# Exploring replacements in a minibinder for a RelE/StbE family toxin

The target is a bacterial type II toxin-antitoxin system mRNA interferase toxin of the RelE/StbE family.

Target sequence: MAAYRVVLTPAAERQLAKMPHQAREMVAAVLVALGTNPRPTGCIKLSGTEDLWRIRVRQYRVIYQILDAELIVTIVKVGDRKDVYR

Starting minibinder: MVLIVKYKGRDLYIVGPESEHPEEAKRRFKEIARELKKQGLSIDEFRREMWRRMIEVIKEIESQ

Every structure and binding change described here comes from a computer model's assessment of predicted interfaces, not from measurement.

## Y13G

What consequence does Y13G have for binding, compared with the starting design, our current lead?

Prediction: Binding becomes much weaker.

Y13 sits in the binder's second strand, where it rests against the target's L8, E13 and L16 and forms a backbone hydrogen bond to E13. With glycine here, the model cannot place the binder reliably. Glycine keeps the backbone groups needed for hydrogen bonding, but it has no side chain to cover the leucines and it makes a strand more flexible. Either could contribute to the loss.

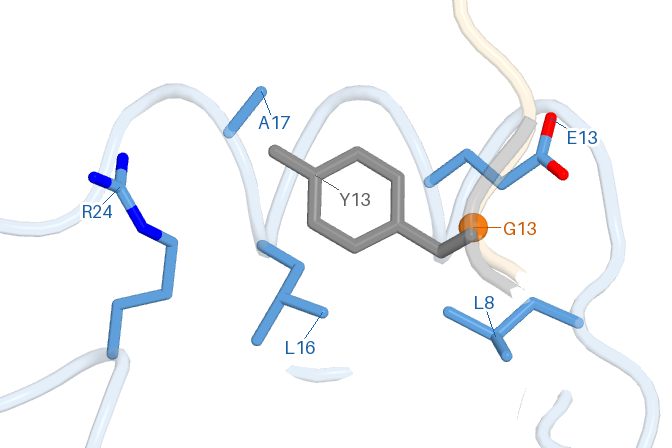
Y13G is shown with target residues L8, E13, L16, A17 and R24, with the old side chain in gray, the new one in orange and the target's residues in blue. These views use one predicted model apiece and draw its polar contacts as dashes; the text goes by what most predictions agree on, which may be fewer bonds.

## R48Q

Does R48Q leave binding intact?

Prediction: Yes, essentially untouched.

R48, in the binder's second helix, only grazes the target's R5, and glutamine does the same. Taking a positive charge away from a neighboring arginine might seem helpful, but the result suggests that this charge alone matters little. The starting design remains the lead.

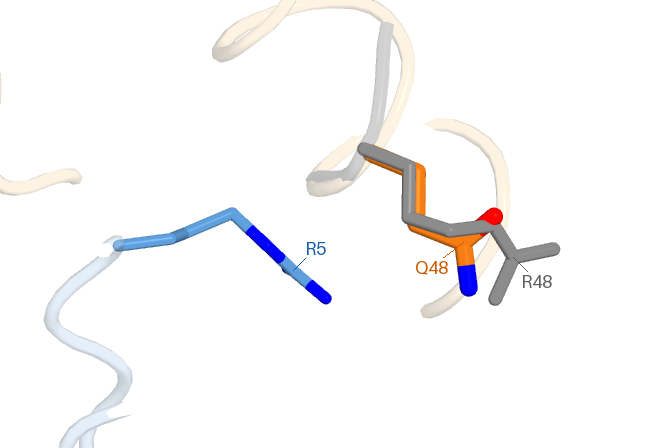
R48Q is shown with the target's R5.

## W51E

Is W51E worth making?

Prediction: Probably not; binding is expected to fall sharply.

W51, also in the second helix, lies against the target's A3, Y4 and R5. Glutamate keeps contact only with R5, forming a salt bridge with it. Elsewhere, the binder's R48 now presses against R5, bringing like charges together, and the binder's E18 loses its hydrogen bond to the target's T36. The new salt bridge apparently cannot make up for these changes and the loss of tryptophan's broad, flat surface.

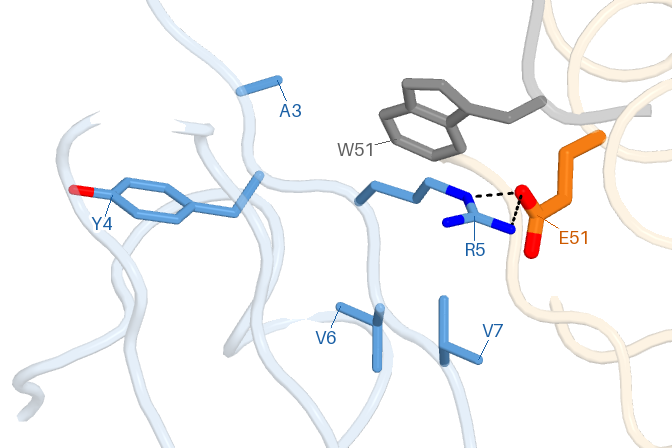
W51E is shown with target residues A3, Y4, R5, V6 and V7.

## V2F

Up, down or flat: how does the V2F variant affect binding?

Prediction: Down.

V2, in the binder's first strand, touches A28 on a target helix. Phenylalanine keeps that contact, and the binder's V15 gains one with the target's L31, so the contacts do not explain the decline. One possibility is that a bulky ring fits this spot less well than valine, whose compact, branched shape also suits a strand.

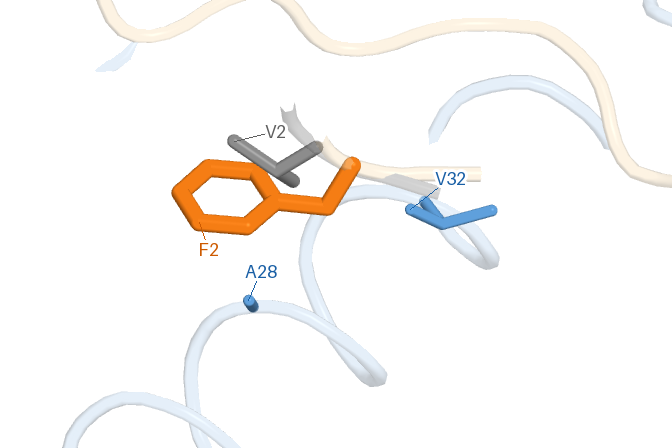
V2F is shown with target residues A28 and V32.

## E18Y

Would the E18Y variant bind the target less well than the current lead?

Prediction: No, about as well.

From a binder loop, E18 leans on the target's V32 and forms a hydrogen bond with T36. Tyrosine only brushes these residues. Since giving up glutamate's contacts carries no apparent net cost, they are probably not central to the interface. The replacement is not kept.

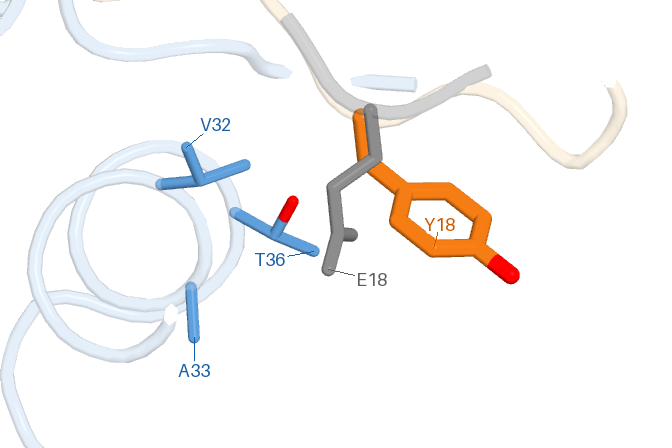
E18Y is shown with target residues V32, A33 and T36.

## R47M

What does R47M do to the binder's hold on the target?

Prediction: The hold becomes far weaker.

R47 extends from the binder's second helix to lie against the target's V7 and form a salt bridge with E13. The methionine variant has no dependable modelled position on the target. Methionine can mimic the long nonpolar stem of arginine but not its charged tip, which suggests that pairing with E13 is an important part of this residue's job.

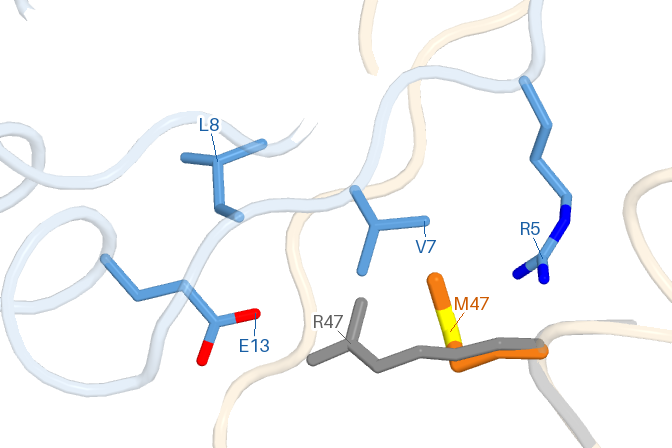
R47M, overlaid on the earlier design's pose, is shown with target residues R5, V7, L8 and E13.

## V15A

Does binding survive V15A?

Prediction: No, it is severely impaired.

V15, in the binder's second strand, nestles against V6 on a target strand and V32 on a target helix. With alanine, the model finds no convincing arrangement of the complex. Alanine is still nonpolar, but it is probably too short to fill the space between these valines, and it favors strands less than valine does.

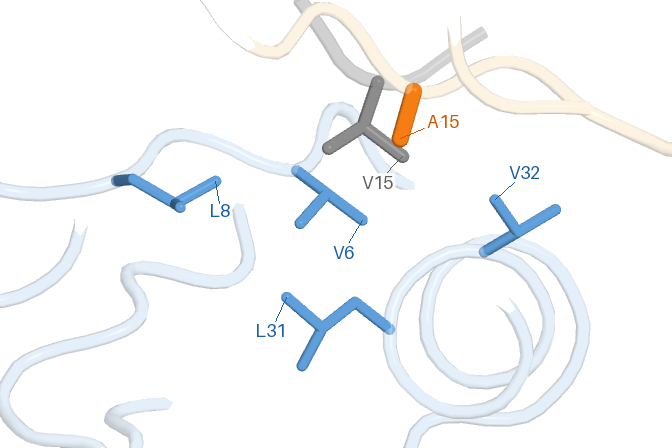
V15A is shown with target residues V6, L8, L31 and V32.

## Y13N

Would Y13N be a worthwhile replacement?

Prediction: Probably not; a large drop in binding is expected.

Asparagine takes the place of the tyrosine that covers the target's L8, E13 and L16, and the binder's placement becomes uncertain. Unlike glycine, asparagine has a side chain, but it is short and polar, a poor partner for leucines. Both variants at this position point to a need for the ring's large surface, and perhaps for tyrosine's greater preference for strands.

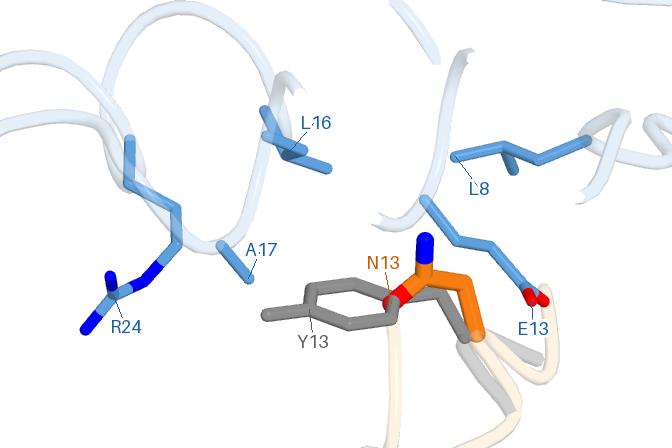
Y13N, overlaid on the earlier design's pose, is shown with target residues L8, E13, L16, A17 and R24.

## G16R

Does G16R send binding up, send it down or leave it flat?

Prediction: Down, and by a lot.

G16, in the binder's second strand, makes only glancing contact with the target's V32. With arginine, no trustworthy complex emerges. So slight a contact says little about the cause. There may be no room for a large side chain, or the binder may rely on a backbone shape that glycine adopts more easily than other residues.

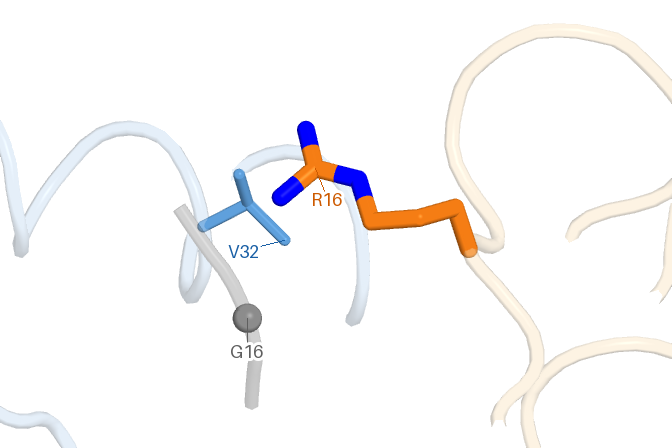
G16R, overlaid on the earlier design's pose, is shown with the target's V32.

## M1Y

Would the M1Y variant be a weaker binder than the current lead?

Prediction: Yes, much weaker.

The binder's M1 begins its first strand and just reaches the target's V32. Tyrosine makes the same marginal contact, so the contacts leave this large loss unexplained. A position that looks peripheral is not necessarily free to change.

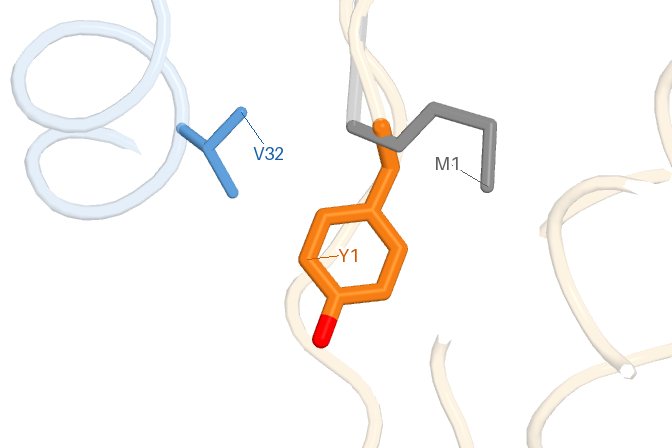
The binder replacement M1Y is shown with the target's V32.

## V2A

What consequence does V2A have for binding to the target?

Prediction: Binding becomes weaker.

Where the binder's valine sits firmly against the target's A28, alanine only skims A28 and V32. The binder's Y13 picks up contact with A28, and its V15 with L31, but these additions do not appear to compensate. With both a larger and a smaller side chain faring worse, position 2 seems to prefer valine's intermediate size or branched shape.

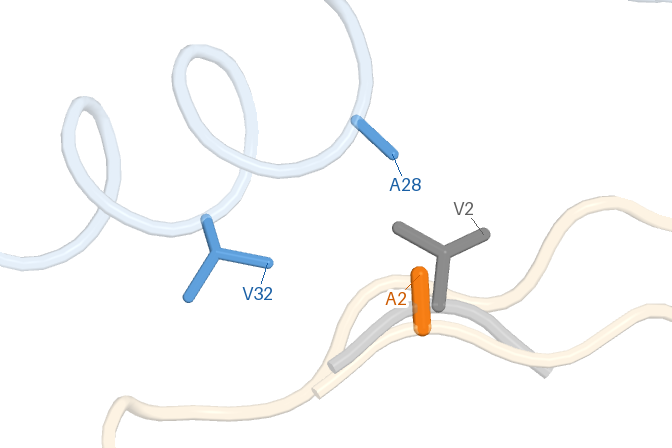
V2A is shown with target residues A28 and V32.

## D11N

Is binding preserved with D11N?

Prediction: Yes, it is practically unchanged.

D11, in the binder's second strand, has only a faint contact with the target's E13, as does asparagine. Elsewhere, the binder's I58 and K59 gain contact with the target's M1, while W51 loses contact with the target's A3. These shifts may offset one another or simply matter little, and removing the negative charge brings no evident benefit. The starting design is still the lead.

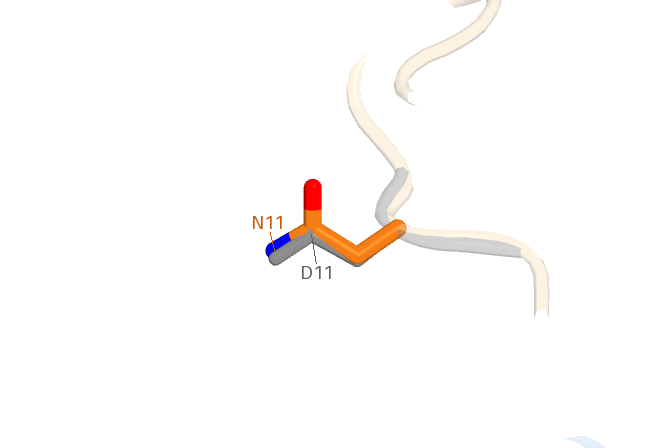
D11N is shown in close-up, with no target residue near enough to be drawn.

## E18K

Is E18K worth a place in the binder?

Prediction: Probably, yes. A gain in binding is expected.

Lysine gives up the loop glutamate's close contact with the target's V32 and its hydrogen bond to T36, and only lightly touches both residues. Tyrosine does the same with no predicted gain, so the contacts do not account for the improvement. Reversing the charge may help longer-range electrostatics or the binder's own loop, but that is conjecture. The E18K variant becomes the current lead.

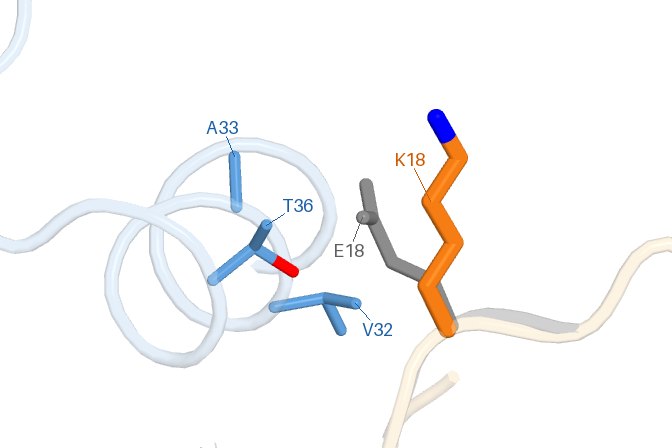
E18K is shown with target residues V32, A33 and T36.

## R48L

Up, down or flat: where does adding R48L to the current lead take binding?

Prediction: Up.

Leucine settles against the target's R5, which the binder's arginine only grazes. The binder's V15 also gains contact with the target's L31, while R47 loses contact with V7, and W51 with A3 and Y4.

Glutamine also removes the charge at position 48, yet makes no difference in the starting design. The benefit therefore plausibly comes from leucine's nonpolar surface meeting the hydrocarbon stem of R5, although the other shifts may play a part. The replacement is kept, making E18K+R48L the current lead.

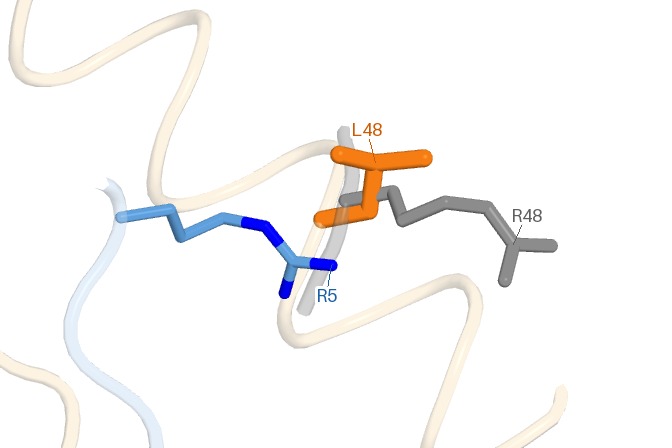
R48L is shown with the target's R5.

## W51M

Would the W51M variant bind less well than the current lead?

Prediction: Yes, far less well.

In this lead, the binder's W51 rests against the target's R5. With methionine, the model no longer settles on a reliable complex. Since both charged glutamate and nonpolar methionine fare badly here, hydrophobicity alone seems insufficient. Tryptophan's large, rigid ring may be what counts, as such rings can lie flat against an arginine side chain.

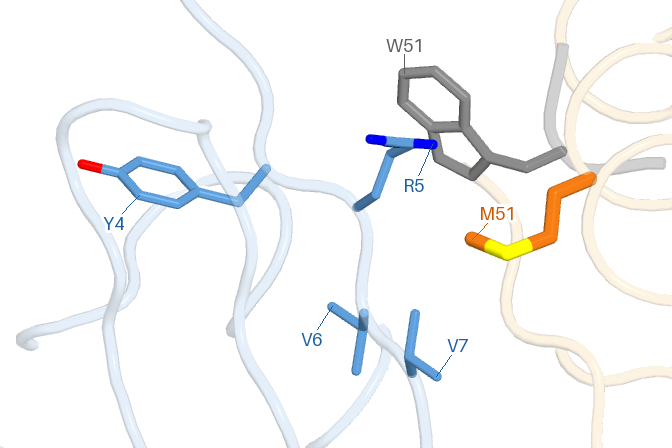
W51M is shown with target residues Y4, R5, V6 and V7.

## R47Y

How does R47Y change the binder's grip on the target?

Prediction: The grip becomes much weaker.

The binder's R47 forms a salt bridge with the target's E13. Tyrosine substitutes a hydrogen bond to the same residue, and the binder's W51 regains contact with the target's Y4. A neutral hydroxyl appears to be a poor stand-in for the charged group. Together with the methionine variant, this suggests that E13 calls for a positive partner here.

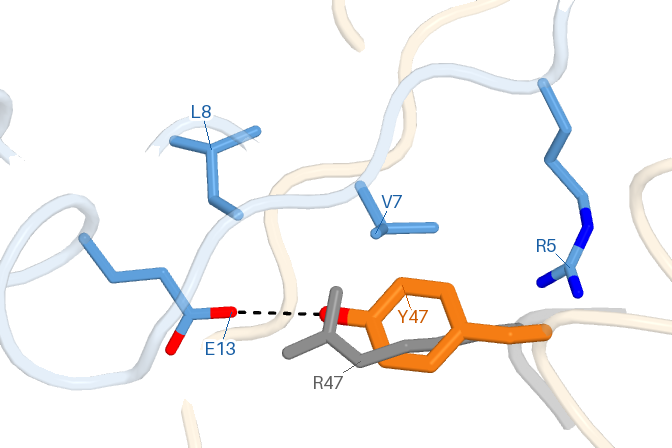
R47Y is shown with target residues R5, V7, L8 and E13.

## G16W

Does G16W leave binding intact?

Prediction: No, it impairs binding greatly.

Tryptophan replaces the binder glycine that lies just within reach of the target's V32, and the model cannot dock the variant with any certainty. Arginine and tryptophan differ in chemistry but are both large, which is consistent with crowding or with a backbone that needs glycine. No small replacement is tested, so the two explanations cannot be separated.

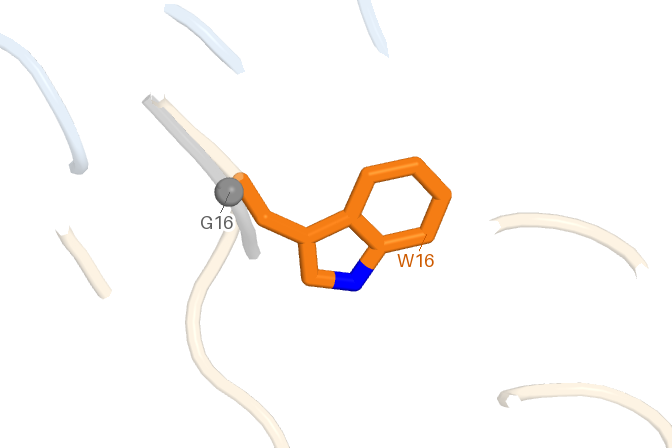
G16W is shown in close-up, with no target residue near enough to be drawn.

## What the target wants from a binder

The best design overall is E18K+R48L. It is predicted to bind better than the starting design, and its interface is modelled with confidence.

Final sequence: MVLIVKYKGRDLYIVGPKSEHPEEAKRRFKEIARELKKQGLSIDEFRLEMWRRMIEVIKEIESQ

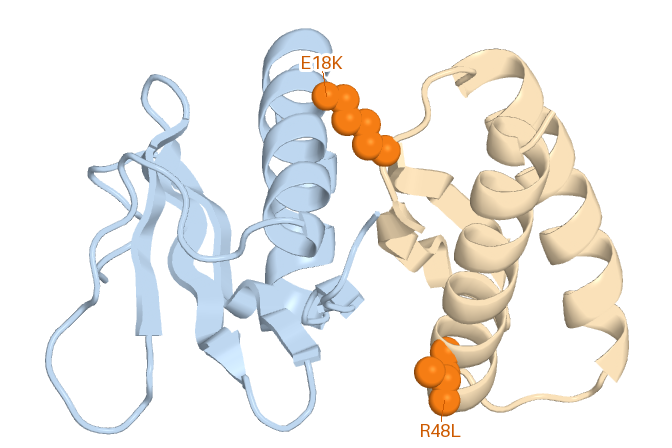
The whole final complex is shown with the target in pale blue, the binder in pale orange and the side chains changed by E18K+R48L as orange spheres.

The predictions favor close nonpolar contact from the binder's strands. Binder position 13 wants a large ring: in the final design, Y13 covers the target's L8, E13, L16, A17 and R24 and forms a backbone hydrogen bond to E13. Position 15 suits a branched hydrophobic residue, with valine meeting the target's V6, L31 and V32. Valine is also preferred at position 2, against the target's A28. The binder's P17 touches the target's M1, but its importance is untested.

On the binder's second helix, the predictions favor positively charged R47 opposite the target's E13, with aromatic W51 and nonpolar L48 against the target's R5. In the loop, lysine is favored at binder position 18, for reasons the contacts do not reveal.

The predictions argue against shrinking the binder's Y13 or V15, neutralizing R47, trading W51 for a smaller, flexible side chain, or swapping V2 for something much larger or smaller. They also discourage bulky residues at binder position 16 and tyrosine at position 1, even though the original residues there hardly meet the target.